Engineer: The target is a bacterial thioredoxin family protein: MFLYSRTGCCLCEGLEQRLRDLNLEQDIHPLTLVVVDIDSSDCSAPLRAQYDLEVPVLVLEDTELPRVSPRLSGDGLRHWLQRVCATVCAKEPGSD

The starting nanobody is: EVQLQASGGGLVQAGGSLRLSCAASGRLSPNGDVAWFRQAPGKEREFVTAIALAFDKTSYTDSVKGRFTISRDNAKNTVYLEMNSLKPEDTAVYYCATTRRPSYEPLIGEEDYYYWGQGTQVTVSS

Modelled complex:
Amino acid sequence: MFLYSRTGCCLCEGLEQRLRDLNLEQDIHPLTLVVVDIDSSDCSAPLRAQYDLEVPVLVLEDTELPRVSPRLSGDGLRHWLQRVCATVCAKEPGSD
Amino acid sequence: EVQLQASGGGLVQAGGSLRLSCAASGRLSPNGDVAWFRQAPGKEREFVTAIALAFDKTSYTDSVKGRFTISRDNAKNTVYLEMNSLKPEDTAVYYCATTRRPSYEPLIGEEDYYYWGQGTQVTVSS
Repeated sequence: MFLYSRTGCCLCEGLEQRLRDLNLEQDIHPLTLVVVDIDSSDCSAPLRAQYDLEVPVLVLEDTELPRVSPRLSGDGLRHWLQRVCATVCAKEPGSD
Repeated sequence: EVQLQASGGGLVQAGGSLRLSCAASGRLSPNGDVAWFRQAPGKEREFVTAIALAFDKTSYTDSVKGRFTISRDNAKNTVYLEMNSLKPEDTAVYYCATTRRPSYEPLIGEEDYYYWGQGTQVTVSS
């Protein structure tokens, strides 16, 4: 799972911390969090332009996930992720 | 929906060079991958090279390392394959493909790519 983020973005940093607090690798098989700073030198200009006004953005497989409420945390966030992961895994790859 | 068009193939003598283009009709996903695969007559389609568009990270199959270069032009929505020091074993139909699945390292499996262009023939004579 990719989190597109920006340094100094309070919503981005808050979401990252709440996700790390869930211990995702143990609770959600085999979900790994990859955090991407869109302003880093590693990121391409088209990627930065896409997410410049959109961060934080979660992408799982080929699916951009719905926006997460800033107030959603702990078990509520864990259950939300479990439901979303089940929905994404139920889709066939390459569907419209 | 993305449609891909591969072009730039042709006949070239061994040691020569060609540049292939993969033009997209729609916008390429900025967090997806673009890859080149090739299929020689009577063989399975094999991975050649890919670029992860999010990070500009590249991967090459061992037989083309140092001879082939993948690159992109964001303004033209196009990915290129520069092929140098061509050998007769490089003779194949070359296909470009893309996926929207984000990856830090480029995906190398044929099954990972959902959108495929028509191929372009590359023939290298001895």

How does it sit?

Analyst: The structures, and the binding outcomes drawn from them, are computed rather than measured. Numbering runs sequentially along each chain. In CDR1, P30 rests on target helix residues L47 and Q50, while N31 meets target Y4 and Y51. The CDR2 backbone hydrogen-bonds to target S44, and F55 lies against target F2, V36 and C43. In CDR3, R101 forms a salt bridge with target E61, and P102 covers target strand residues F2 and V59.

Engineer: What about L to I at position 53 and F to S at 55?

Analyst: This variant is predicted to bind worse, with no reliable placement. Small, polar serine probably cannot replace F55's hydrophobic packing, though the edits aren't separated.

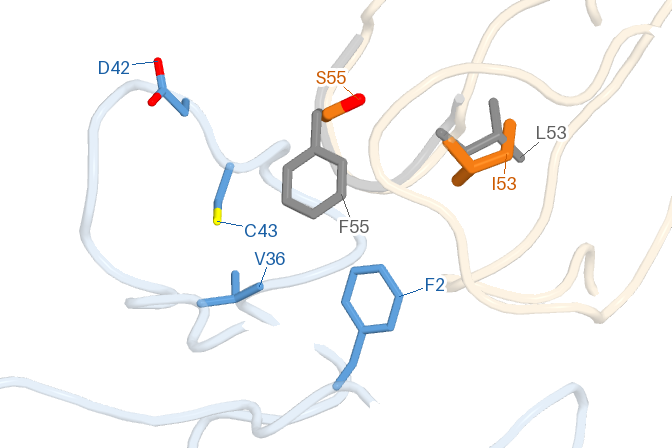
Edits at 53 and 55 on the earlier pose, with old side chains gray, new ones orange, and target F2, V36 and C43 blue. These views use one predicted model apiece and draw its polar contacts as dashes; the text goes by what most predictions agree on, which may be fewer bonds.

Engineer: P to I at position 30, R to I at 101 and Y to G at 104?

Analyst: Predicted binding is reduced, and the pose is uncertain. Isoleucine cannot keep the salt bridge to target E61, which is one possible cause.

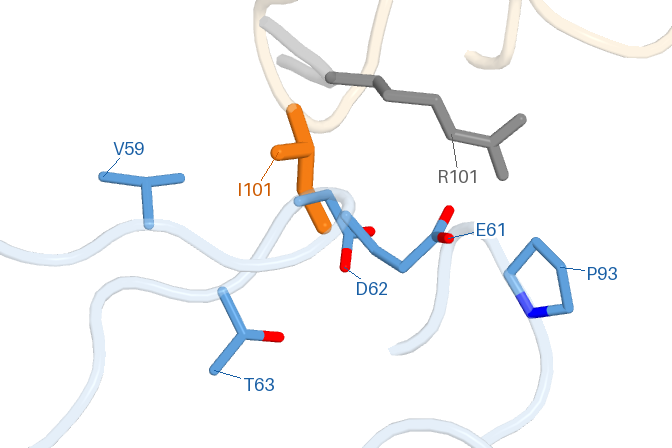
Isoleucine 101 overlaid near target E61 and D62.

Engineer: R to G at position 100 and P to L at 102?

Analyst: Predicted binding is essentially unchanged. L102 adds contact with target Y4 and, having the amide hydrogen proline lacks, a backbone hydrogen bond with target E61. Position 100 still only grazes the target. The contacts don't explain the lack of gain, and the starting design stays.

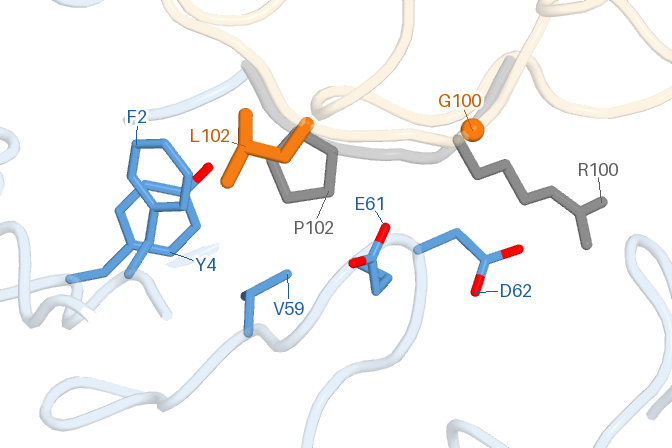
Glycine 100 and leucine 102 near target Y4, V59 and E61.

Engineer: P to L at position 102, with Y to L at both 104 and 114?

Analyst: This is predicted to bind better and becomes the best design so far. L102 makes the same additions, and L104 settles against target F2 and V34, where tyrosine hardly engaged. Position 114 loses target P93 and G94. Leucines plausibly suit these hydrophobic strands, but no single edit can take credit.

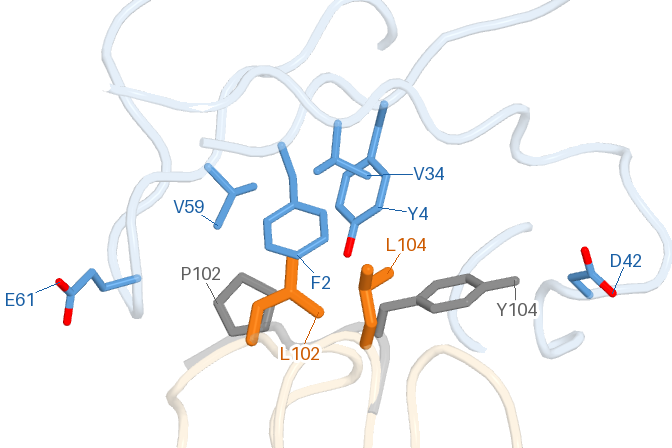
Leucines 102 and 104 near target F2, V34 and V59.

Engineer: From there, S to N at position 29 and R to G at 100?

Analyst: The pair is computed to be strongly unfavorable, leaving no dependable pose. S29 had no steady contact and R100 only brushed target E61 and D62, so the contacts offer little explanation.

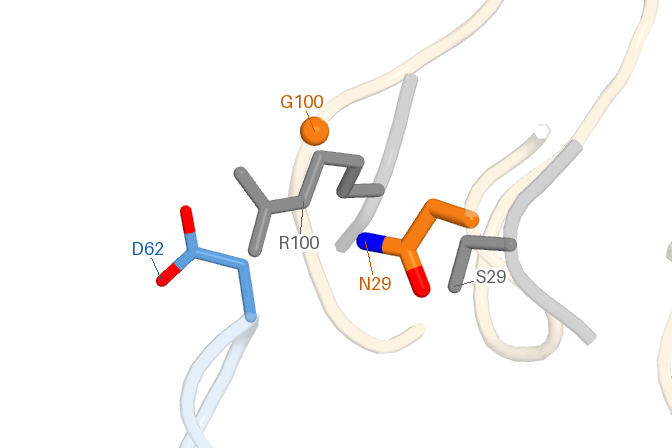
Asparagine 29 and glycine 100 overlaid near target D62.

Engineer: L to V at position 53 and D to H at 56?

Analyst: Predicted binding is greatly reduced, and placement is unclear. The backbone at 53 bonded to target S44, which D56 lightly touched. Branched valine or bulkier histidine may distort this CDR2 turn.

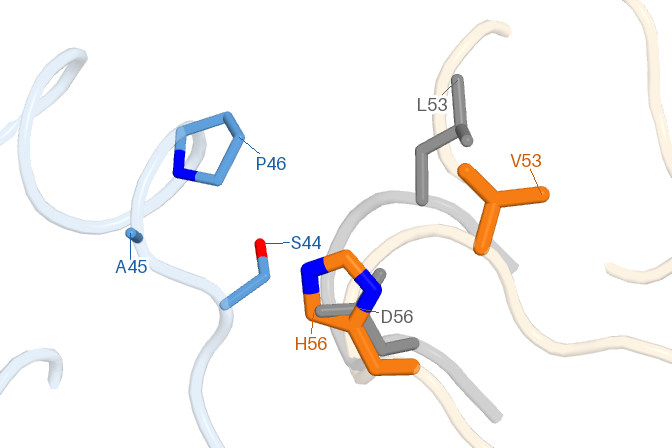
Valine 53 and histidine 56 near target S44 and P46.

Engineer: S to N at position 29, P to L at 30 and R to G at 100?

Analyst: This is predicted to bind far worse, without a convincing pose. P30 lay against target L47 and Q50. Removing proline while adding glycine might loosen both loops in this background.

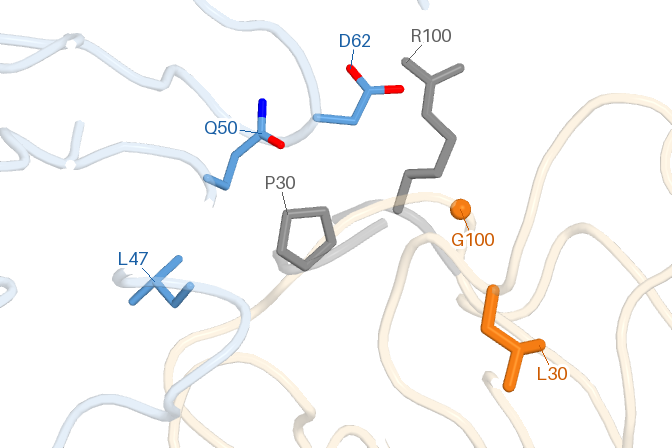
Leucine 30 and glycine 100 overlaid near target L47, Q50 and D62.

Engineer: R to W at position 27 and L to Y at 53?

Analyst: They are predicted to be very damaging. R27 hydrogen-bonded to target Q50, and L53's backbone to target S44. No clear pose remains, perhaps because the large rings fit poorly beside the target helix.

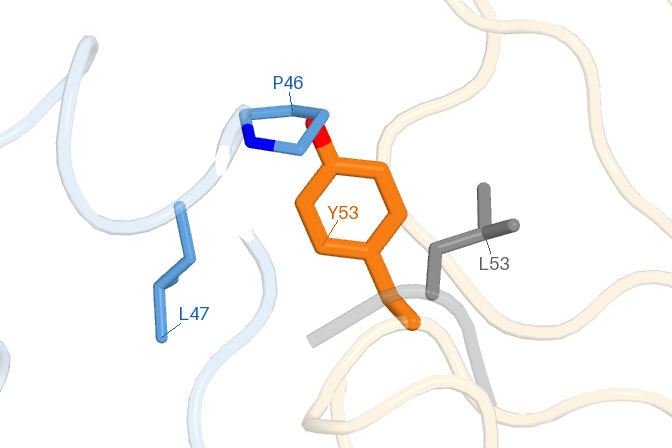
Tyrosine 53 overlaid near target P46 and L47.

Engineer: N to H at position 31, A to P at 54 and G to S at 109?

Analyst: These are predicted to weaken binding sharply, leaving the pose unresolved. N31 hydrogen-bonded to target Y4 and Y51, and A54's backbone to target S44, while G109 had no steady contact. Histidine changes the bonding geometry and proline removes a backbone donor, so either could matter.

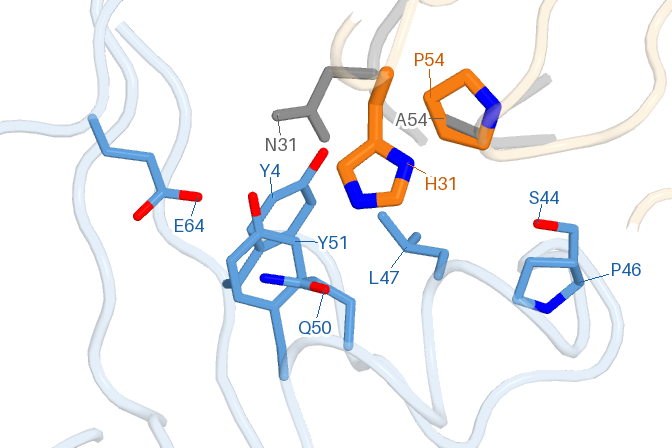
Histidine 31 and proline 54 overlaid near target Y4, S44 and Y51.

Engineer: N to L at position 31, F to W at 55 and L to V at 104?

Analyst: Predicted binding is much reduced, with no trustworthy placement. Leucine cannot make N31's side-chain hydrogen bonds, tryptophan may crowd target V36 and C43, and valine may fall short of target F2 and V34.

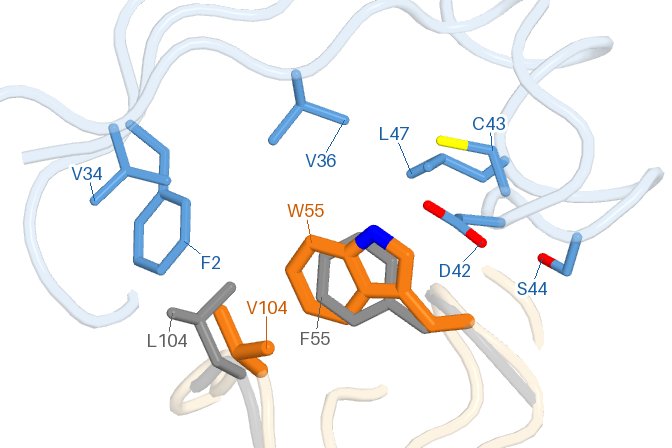
Tryptophan 55 and valine 104 overlaid near target F2, V34 and V36.

Engineer: F to P at position 55 and R to Y at 101?

Analyst: This is computed to be highly unfavorable, and the binder finds no settled position. R101 only skimmed target E61 and D62 here, so losing the ring against target V36 and C43 is a plausible cause, though not an isolated one.

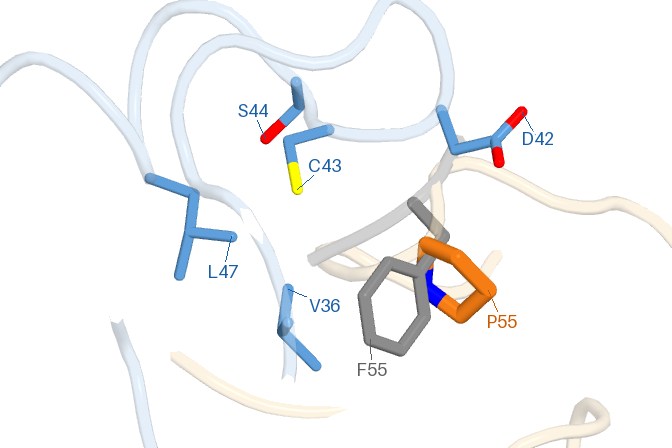
Proline 55 overlaid near target V36 and C43.

Engineer: R to Y at position 101 and L to V at 104?

Analyst: The variant is predicted to bind much worse, its pose uncertain. It removes a positive charge near acidic target E61 and D62 and shortens the side chain against target F2 and V34. Either might be responsible.

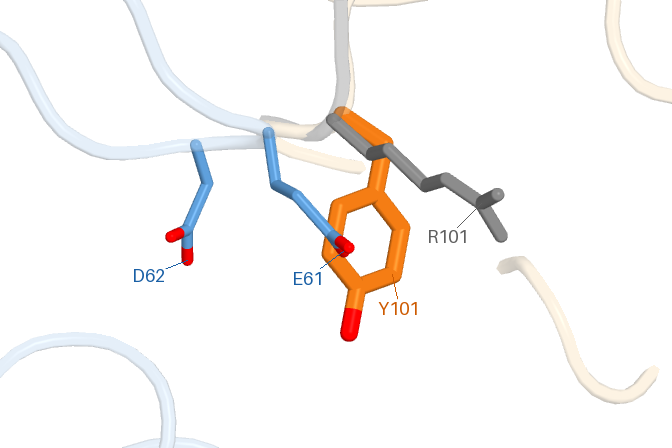
Tyrosine 101 overlaid near target E61 and D62.

Engineer: G to V at position 32 and R to G at 100?

Analyst: Predicted binding is improved, and both edits carry forward. G100 forms a backbone hydrogen bond with target D62, which arginine only grazed. V32 gains just a light touch on that residue, but N31 now also rests against target V59 and D62, and D56 against target S44. Valine may brace the loops while glycine allows a closer approach.

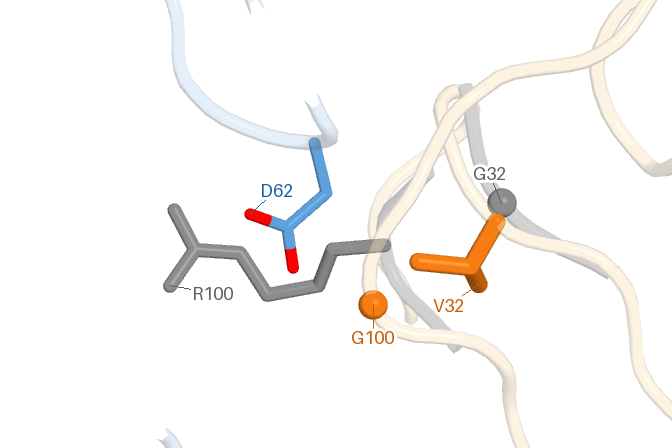
Valine 32 and glycine 100 near target D62, with the old binder overlaid.

Engineer: S to L at position 103 and Y to V at 115?

Analyst: They are predicted to weaken binding greatly. Position 103 still just brushes target F2, and 115 still has no steady contact. Although F55 gains target F2, G100 loses its bond to target D62 and L102 loses target V59, suggesting an indirect shift in CDR3.

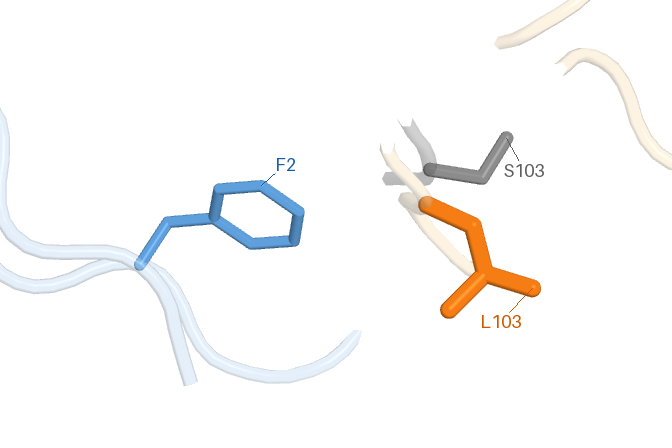
Leucine 103 near target F2.

Engineer: N to D at position 31 and A to W at 54?

Analyst: The pair is predicted to be severely damaging, with no reliable pose. Aspartate puts a negative charge where N31 met acidic target D62, and tryptophan may obstruct the backbone bonds to target S44.

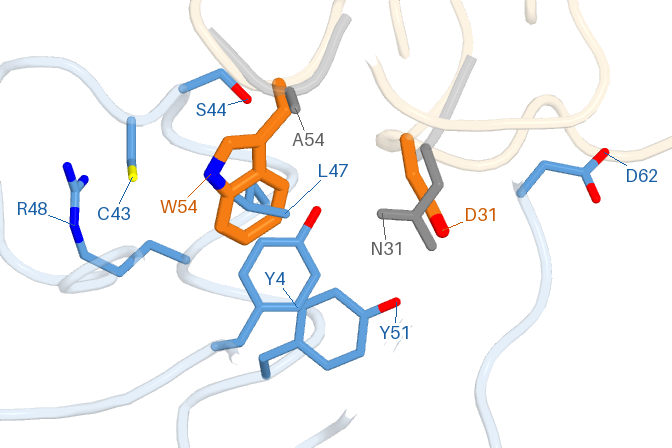
Aspartate 31 and tryptophan 54 overlaid near target S44, Y51 and D62.

Engineer: S to N at position 29 and P to L at 30?

Analyst: These are predicted to strengthen binding, giving a new best design so far. N29 hydrogen-bonds to the backbone of target D62, which serine scarcely reached. L30 lies on target P46 and Q50 instead of L47 and Q50, while R27 loses its bond to target Q50. The earlier unfavorable variant with N29, L30 and G100 differs only in lacking V32, so this combination appears to depend on that valine.

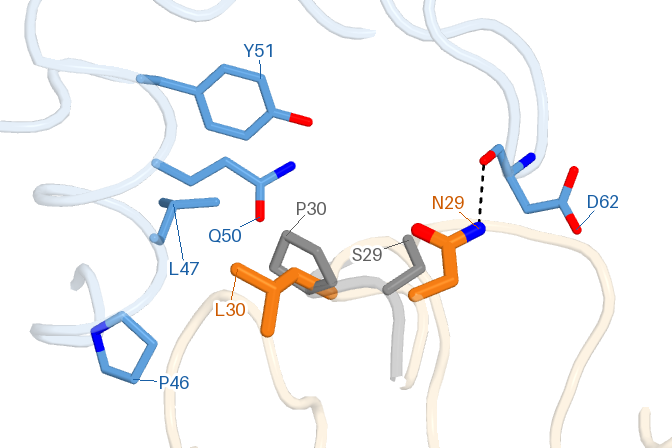
Asparagine 29 and leucine 30 near target P46, Q50 and D62.

Engineer: F to Y at position 55 and D to L at 56?

Analyst: Predicted binding is steeply reduced, and placement is doubtful. Tyrosine brings a hydroxyl toward nonpolar target V36 and C43, while leucine replaces a polar neighbor of target S44. Either could be a mismatch.

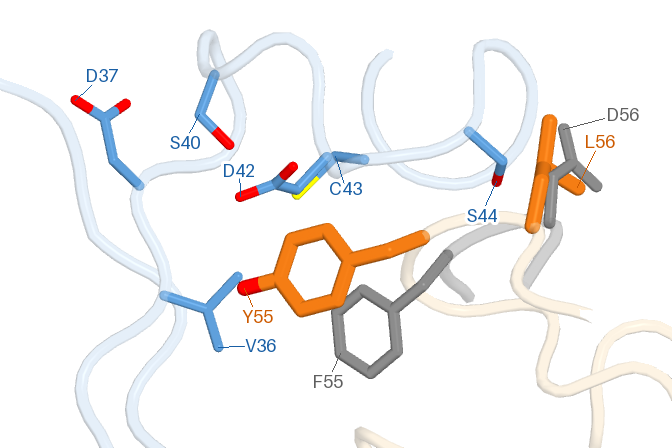
Tyrosine 55 and leucine 56 overlaid near target V36, C43 and S44.

Engineer: N to V at position 31 and A to M at 54?

Analyst: This is computed to be very unfavorable, with no clear pose. Valine cannot keep the hydrogen bonds to target Y4 and Y51, and methionine may be too long for alanine's place beside target S44 and L47.

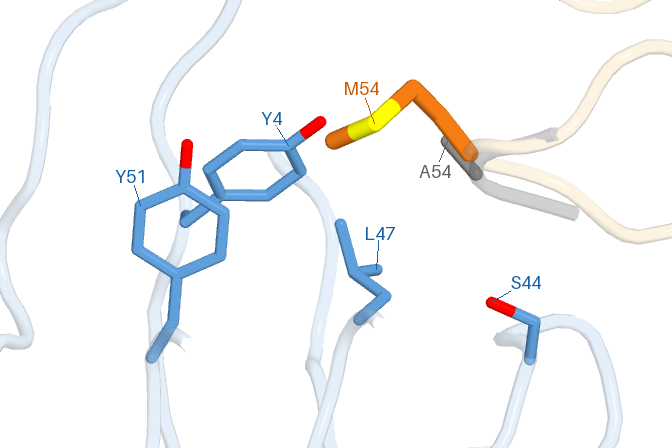
Methionine 54 overlaid near target S44 and L47.

Engineer: Which design is best overall?

Analyst: The one carrying N29, L30, V32, G100, L102, L104 and L114. It is predicted to bind far better than the start, with moderate confidence in its modelled interface: EVQLQASGGGLVQAGGSLRLSCAASGRLNLNVDVAWFRQAPGKEREFVTAIALAFDKTSYTDSVKGRFTISRDNAKNTVYLEMNSLKPEDTAVYYCATTGRLSLEPLIGEEDYLYWGQGTQVTVSS

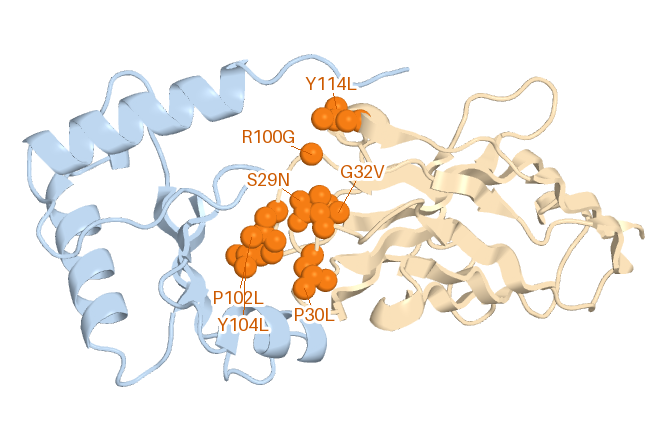
The final complex, with the target pale blue, the binder pale orange and changed side chains as orange spheres.

Engineer: What does this target want from a binder?

Analyst: The predictions favor hydrophobic side chains on the target's strands: leucines at binder positions 102 and 104 against target F2, V34 and V59, and phenylalanine at 55 against target V36 and nearby C43. They favor asparagine at 31 for target Y4 and Y51, and small alanine at 54, whose backbone bonds to target S44. With valine at 32, they also favor glycine at 100 and asparagine at 29 for the backbone of target D62, and leucine at 30 on the target helix.

They disfavor replacing binder N31, L53, A54, F55 or R101, shortening L104, or pairing N29 with G100 without V32. Even CDR3 positions with little contact may be costly to change. Because the edits came in groups, most of these single-position preferences remain inferences.